The target is the copper chaperone PCu(A)C from Gammaproteobacteria.

Target sequence: MKNTQPLLMILFTWFLSCQVSAADLNVENAWVRSAPPNAPALAAFMTLQNTSNNDLKLLSADVKGYAQVELHRTIAADGMMKMVKQNFIPIPAKTELQLKPGSWHIMLIQPQKVPAVAESVSLKLSFDNGTQLDVIAVVKSGKMQHKGNMKHAHDQ

Starting minibinder sequence: MTYRELVFQYALAYYEEEDDEDIPRVIERAMRRVAEIFGVDLSEDEAEELFEEVLEELREKLAA

The predicted pose of the binder on its target:
Amino acid sequence: MKNTQPLLMILFTWFLSCQVSAADLNVENAWVRSAPPNAPALAAFMTLQNTSNNDLKLLSADVKGYAQVELHRTIAADGMMKMVKQNFIPIPAKTELQLKPGSWHIMLIQPQKVPAVAESVSLKLSFDNGTQLDVIAVVKSGKMQHKGNMKHAHDQ
Amino acid sequence: MTYRELVFQYALAYYEEEDDEDIPRVIERAMRRVAEIFGVDLSEDEAEELFEEVLEELREKLAA
Repeated sequence: MKNTQPLLMILFTWFLSCQVSAADLNVENAWVRSAPPNAPALAAFMTLQNTSNNDLKLLSADVKGYAQVELHRTIAADGMMKMVKQNFIPIPAKTELQLKPGSWHIMLIQPQKVPAVAESVSLKLSFDNGTQLDVIAVVKSGKMQHKGNMKHAHDQ
Repeated sequence: MTYRELVFQYALAYYEEEDDEDIPRVIERAMRRVAEIFGVDLSEDEAEELFEEVLEELREKLAA
């Protein structure tokens, strides 16, 4: 009469739910096009990456030092390109969307101070899944300098 | 903000920054720059109309 087995019940509740479908948003290469000191509005551009299984929408951006922020799309209408204000910017599941000239952009209206080249603009992006992202956009000249090392006061 | 307002304000900013007395040149620069920044491509007729509207508005602003 035997069969004494030590019953080592290690209840390891390992929850290996691959929650890869959680909403993951990434922002890359955020920048603002430089503008004259009295410019009434600036444009911010970036790449939005949606690695989740859900379509997401950028609903708004909050930017300190600006009176208003608008989401815009450039569309072709009647053989012409036009800027059209949008209620949101869609980012389909498992894709990336480039906000770039000629497509989508974030318009920053009535800056208290127009930033110089190499300065930064801080944006807080709000999405329809409740996610908020803090983004730093670097101010760039309209054309990268091809004349070697051109110095700006703010680069120092 | 409308596209015309945007171009006008850019032209005004260029005029003040450069102290350039050639108003048509400043407006053409503003139209080109705004088109580059925002990727807007107007027809020739719309571009001519925009130029004339911005020119009139800028001259009124500067006459004060």

All structures and binding effects described here are computed predictions, not experimental observations.

Trial 1 makes L6K/I37M in the starting binder. Leu6, in helix 1, grazes target Ala41 and Met83, while Ile37, in helix 2, rests against target Arg33. Does this variant gain or lose predicted affinity?

Result: It loses a great deal, and the starting design remains the running best. No reliable bound arrangement emerges. A charged lysine may suit those nonpolar neighbors poorly, but the flexible methionine could also be responsible.

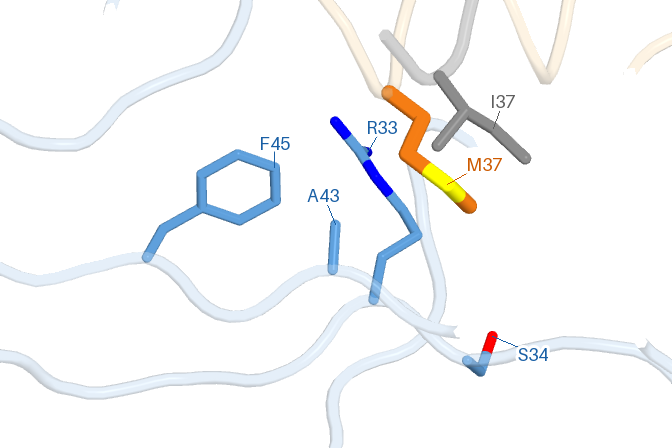
I37M near target Arg33, Ser34, Ala43 and Phe45, with the old side chain gray, the new one orange and target residues blue. Here and below, any dashes link polar atoms that lie close in one sampled model; the text counts only contacts that most of the models share.

Trial 2 concerns binder Tyr3, which lies against target Met83 from helix 1. Assume Y3L is introduced. Is binding predicted to drop?

Result: No, it is predicted to rise sharply, and Y3L becomes the running best. Leu3 only brushes target Met81 and Met83, so added contact does not explain the gain. Perhaps a smaller nonpolar side chain lets the binder settle more comfortably against these methionines.

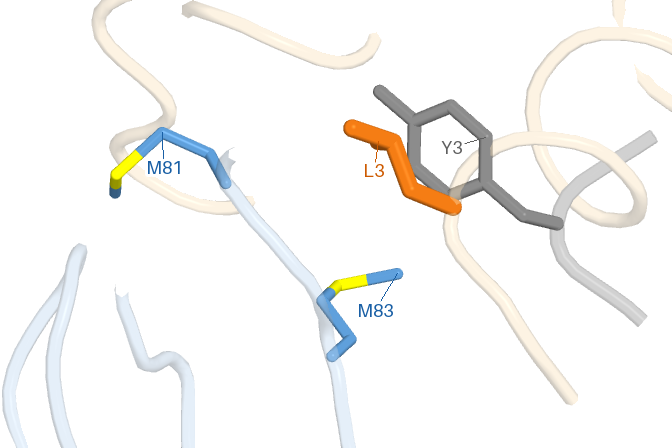
Y3L beside target Met81 and Met83.

Trial 3 makes F38L in helix 2. Binder Phe38 nestles among target Leu42, Ala43, Met83, His105 and Met107, with a backbone-to-backbone hydrogen bond to target Gly102. Does F38L impair predicted binding?

Result: Yes, severely, and it is discarded. Leucine keeps Met83, His105 and the Gly102 bond but no longer reaches Leu42, Ala43 or Met107. Binder Met1 also leaves Met107, and new contacts from binder Glu36 and Val40 do not compensate. This largely hydrophobic pocket probably needs the ring to fill it.

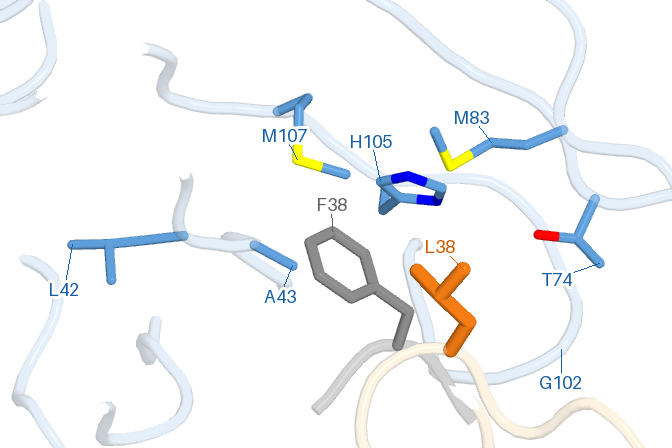
F38L among target Leu42, Ala43, Met83, Gly102, His105 and Met107.

Trial 4 makes F51Y in helix 3, where binder Phe51 has no lasting contact with the target. Is F51Y likely to harm binding?

Result: No, it is predicted to be neutral, and the running best stands. Tyr51 meets His152 and His154 near the target's C-terminus. That tail may be too mobile for contact with it to add much.

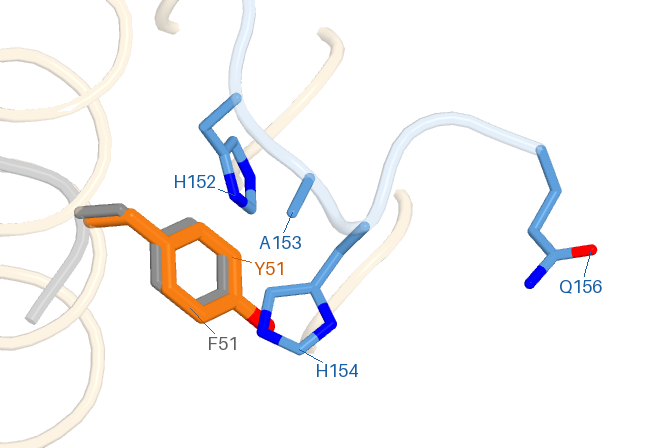
F51Y near target His152, Ala153, His154 and Gln156.

Trial 5 pairs M31Q in helix 2 with A47L in helix 3. Neither binder Met31 nor Ala47 steadily touches the target. A quick check on M31Q/A47L: predicted gain, loss or wash?

Result: A wash, and neither mutation is kept. Gln31 and Leu47 also stay clear of the target, which probably explains why the pair matters so little.

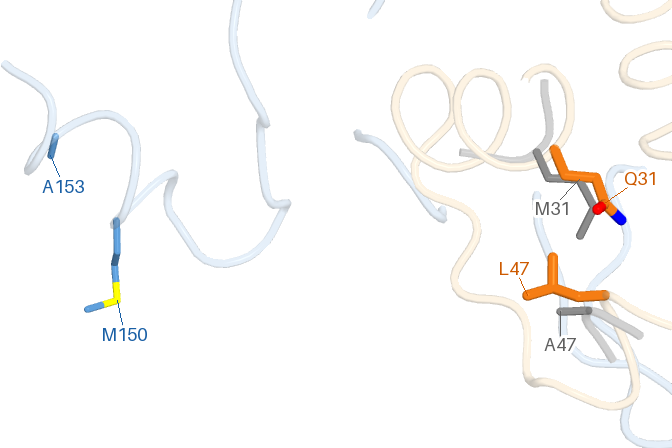
M31Q/A47L with target Met150 and Ala153.

Trial 6 makes E28L/F38Q in helix 2. Binder Glu28 has no steady target partner, whereas Phe38 occupies the pocket lined by target Leu42, Ala43, Met83, His105 and Met107. Is the variant predicted to gain or lose affinity?

Result: It loses heavily in the prediction, with no dependable placement on the target, and is dropped. E28L may contribute, but the outcome agrees with F38L: the pocket seems to need a large nonpolar ring, and glutamine is smaller and polar.

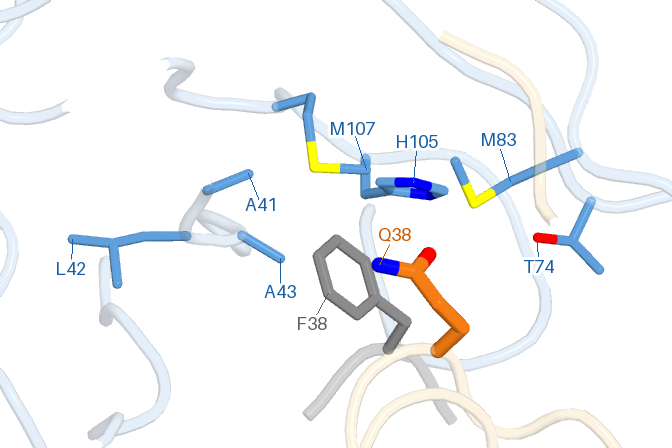
F38Q among target Ala41, Leu42, Ala43, Met83, His105 and Met107.

Trial 7 concerns binder Gly39, in the loop after helix 2, which lightly touches target Pro101 and Gly102. If G39Y is introduced, is binding predicted to drop?

Result: Yes, it is predicted to drop, so glycine stays. Tyr39 presses on target Pro101, Gly102 and His146, and binder Glu28 reaches the target's tail. However, the backbone hydrogen bonds from binder Phe38 to target Gly102 and binder Glu46 to target Met81 disappear, as does binder Leu42's packing on Met81. The loop may need a turn that glycine makes most easily.

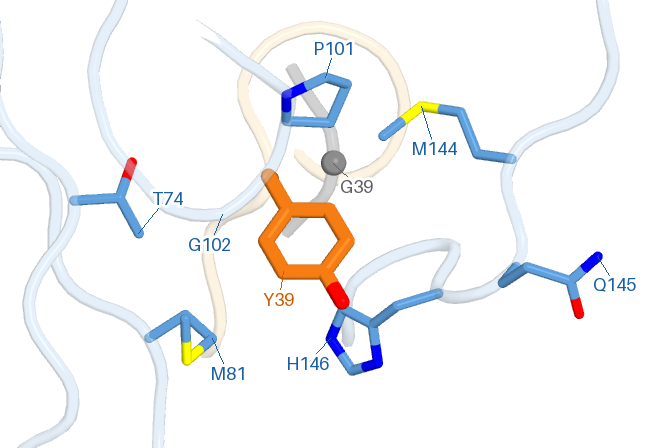
G39Y near target Met81, Pro101, Gly102 and His146.

Trial 8 makes L3E/L42I. Binder Leu3 skims target Met81 and Met83, and binder Leu42, in the loop before helix 3, leans on Met81. Does the pair impair modelled binding?

Result: Yes, modelled binding is impaired, and both leucines stay. Glu3 packs against target Lys82 and Met83 and hydrogen bonds to the Met83 backbone. Ile42 gives up Met81 and only grazes target Met80, while binder Ala13 loses its hydrogen bond to target Asn38. Placing a charge beside the methionines, losing the Met81 packing, or both could outweigh the new contacts.

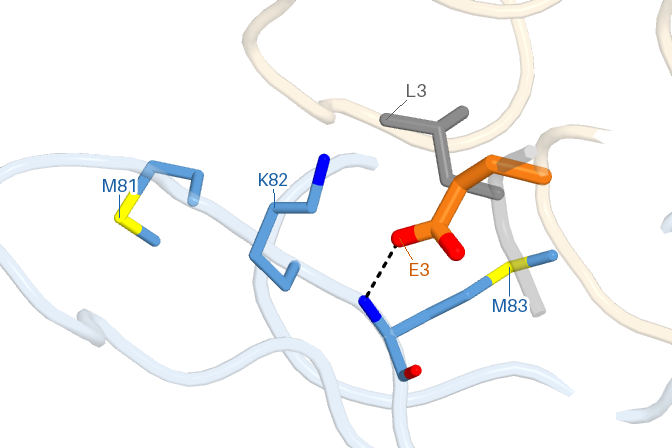
L3E beside target Met81, Lys82 and Met83.

Trial 9 makes E46I/E49Q in helix 3. Binder Glu46 lies against target Met80 and hydrogen bonds to the backbone of target Met81, while Glu49 just reaches Met80. Is the pair likely to harm binding?

Result: Yes, it is predicted to be harmful and is set aside. Ile46 still touches Met80, but its side chain cannot hydrogen bond, and Gln49 has no steady contact. Binder Leu42 also loses Met81, although Val40 picks it up. The missing hydrogen bond is a plausible cause, though the mutations are not tested separately.

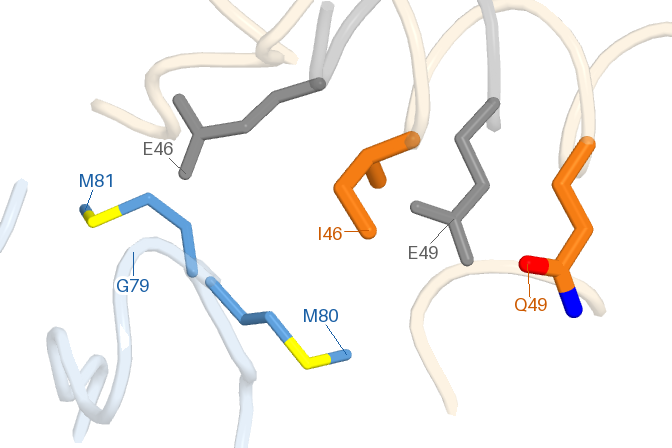
E46I/E49Q near target Gly79, Met80 and Met81.

Trial 10 makes E52A in helix 3, where binder Glu52 forms no persistent target contact. Is the prediction a gain, a loss or a wash?

Result: A wash, leaving the running best unchanged. Ala52 makes no steady contact either, so this charge appears dispensable.

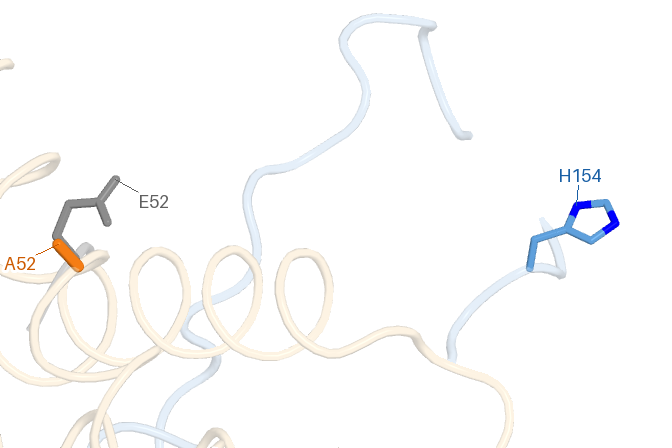
E52A with target His154.

Trial 11 makes L6Y/E17D in helix 1. In the running best, binder Leu6 rests on target Met83 and Glu17 on target Asn38. Does the variant gain or lose computed affinity?

Result: It loses substantially and is rejected. The binder shifts, putting Tyr6 against target Met107 and Asp17 against target Pro37. Binder Met1 abandons target Glu70, Met107 and Ile109 as the N-terminus moves to target Met80, Met81 and Met83. The bulky tyrosine may force this rearrangement, but the shorter aspartate could contribute.

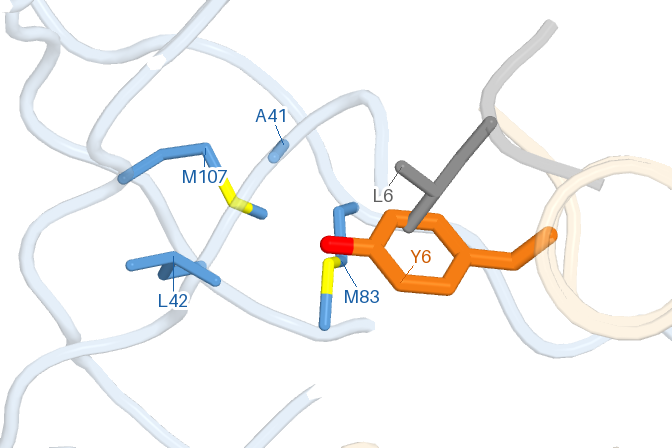
L6Y near target Ala41, Leu42, Met83 and Met107.

Trial 12 involves binder Ile37, which packs against target Arg33 and Ala35, and binder Ala47, which has no regular target partner. Assume I37V/A47E is introduced. Is binding predicted to drop?

Result: Yes, a drop is predicted, and neither mutation is carried forward. Val37 keeps both partners, Glu47 finds none, and binder Glu36, Phe38 and Gly39 even gain contacts. The contacts do not explain this loss.

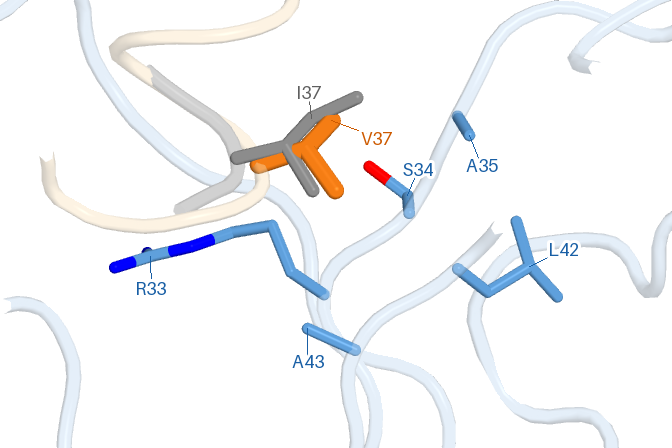
I37V near target Arg33, Ser34, Ala35 and Ala43.

Trial 13 makes Q9R/Y14F in helix 1. Binder Gln9 sits against target Pro40, and Tyr14 against target Pro36. Does the pair impair predicted binding?

Result: No, it improves predicted binding, and both mutations join Y3L in the running best. Arg9 retains Pro40, while Phe14 retains Pro36 and adds target Asn38. Arginine's long hydrocarbon stretch and a ring without a hydroxyl may both suit this proline-rich loop, but the credit cannot be divided.

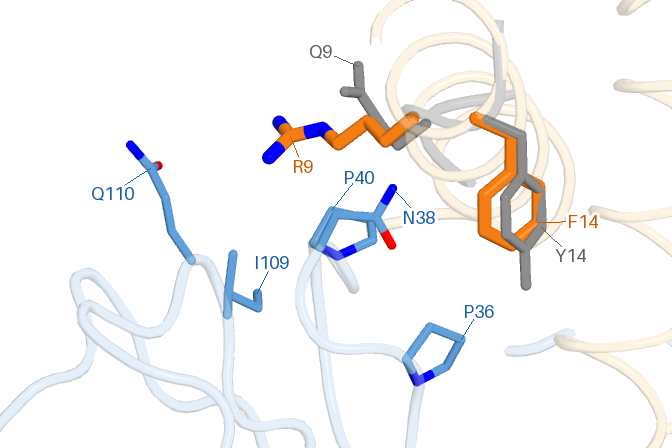
Q9R/Y14F near target Pro36, Asn38 and Pro40.

Trial 14 makes R4E in helix 1, where binder Arg4 does not consistently touch the target. Is this charge reversal likely to harm binding?

Result: No, it is predicted to be neutral, and it is not retained. Glu4 also lacks a steady partner, so the target probably senses little of the charge here.

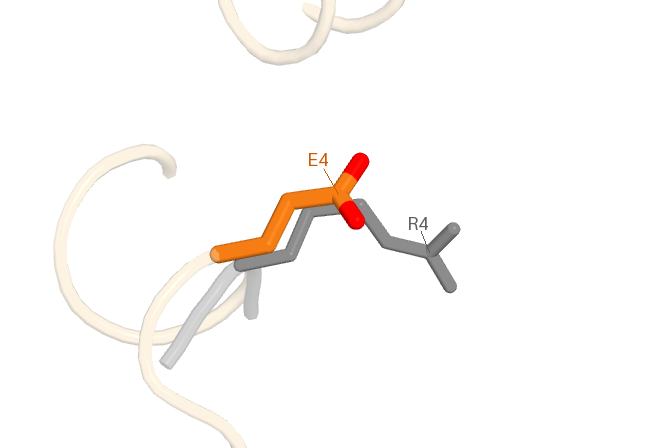
R4E, with no target residue close enough to be drawn.

Trial 15 makes M1Y/Y10W. Binder Met1 packs against target Met107 and Ile109, and its backbone hydrogen bonds to target Glu70. Binder Tyr10, in helix 1, covers target Ala39 and Pro40 and hydrogen bonds to the target's Ala41 backbone. Predicted gain, loss or wash?

Result: A loss, so the running best holds. Tyr1 keeps the old contacts and adds Pro40 and Ala41. Trp10 adds target Pro36 but trades the Ala41 bond for one to target Asn38. Binder Ala13 and Glu17 lose their bonds to Asn38, although Glu18 gains one, and Phe14 leaves Pro36. The larger rings may disturb how helix 1 fits this loop.

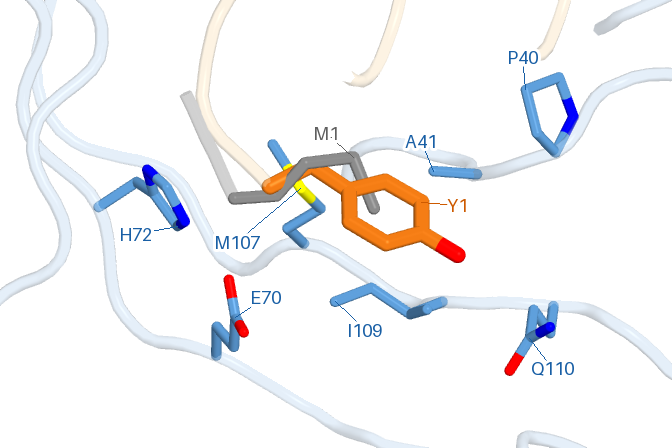
M1Y near target Pro40, Ala41, Glu70, Met107 and Ile109.

Trial 16 makes R33A/E46Q. Binder Arg33, in helix 2, touches target Pro36. Binder Glu46 rests on target Met80 and hydrogen bonds to the target's Met81 backbone. Does the variant gain or lose predicted affinity?

Result: It gains, and becomes the running best. Ala33 has no steady contact, while Gln46 keeps Glu46's interactions and adds packing against Met81. Binder Val40 also reaches Met81, and the backbone of binder Glu36 bonds to target Arg33. Glutamine may help by hydrogen bonding, as isoleucine cannot, without bringing a charge to the methionines. Removing an arginine near the target's own Arg33 could also help, and neither mutation is isolated.

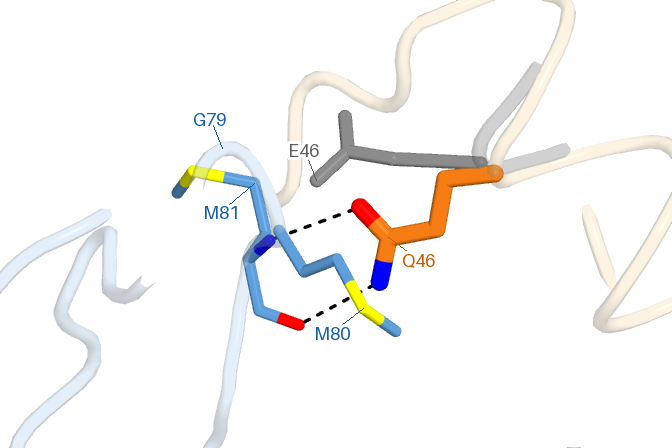
E46Q beside target Gly79, Met80 and Met81.

Trial 17 involves binder Ile37, still against target Arg33 and Ala35, and the C-terminal Ala64, which has no steady target contact. Assume I37V/A64Q is introduced. Is binding predicted to drop?

Result: No, it is predicted to stay about level, and the running best is unchanged. Val37 keeps both partners, and Gln64 has none. This hints that A47E caused the loss in trial 12, although the surrounding sequence differs.

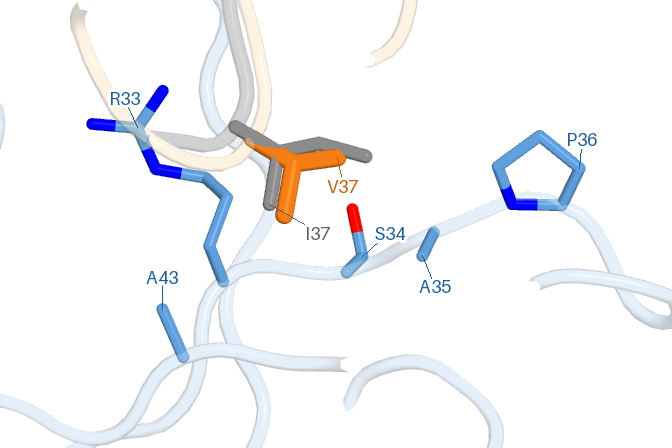
I37V near target Arg33, Ser34, Ala35, Pro36 and Ala43.

The best design overall comes from trial 16 and carries Y3L/Q9R/Y14F/R33A/E46Q. It is predicted to bind far better than the starting design, with a confidently modelled interface.

Final sequence: MTLRELVFRYALAFYEEEDDEDIPRVIERAMRAVAEIFGVDLSEDQAEELFEEVLEELREKLAA

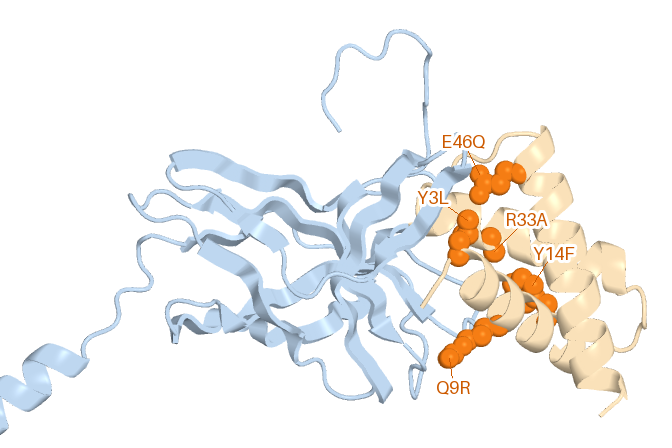
The final complex, with the target pale blue, the binder pale orange and side chains that differ from the start as orange spheres.

For this target, the predictions favor phenylalanine at binder position 38, filling the pocket formed by target Ala41, Leu42, Ala43, Met83, His105 and Met107. Beside it, they favor glycine at 39 and a branched nonpolar residue at 37, against target Arg33 and Ala35.

The target's Met80, Met81 and Met83 are best met by moderately sized hydrophobic side chains: binder Leu3, Leu6, Val40 and Leu42. Binder position 46 appears to need a side chain that hydrogen bonds to the Met81 backbone, with glutamine in the best design, alongside alanine at binder position 33. Along the target's loop from Pro36 to Pro40, the favored binder residues are Arg9, Tyr10 and Phe14, with Ala13 and Glu17 bonding to target Asn38. Binder Met1 covers target Met107 and Ile109.

The predictions argue against shrinking binder position 38 or putting a bulky residue at 39. Less certainly, because these mutations come in pairs, they disfavor charge at 3 or 6 and larger rings at 1, 6 or 10. Mutations at 4, 51 and 52 make little difference, and extra contacts offer no predicted benefit when they displace existing packing and hydrogen bonds.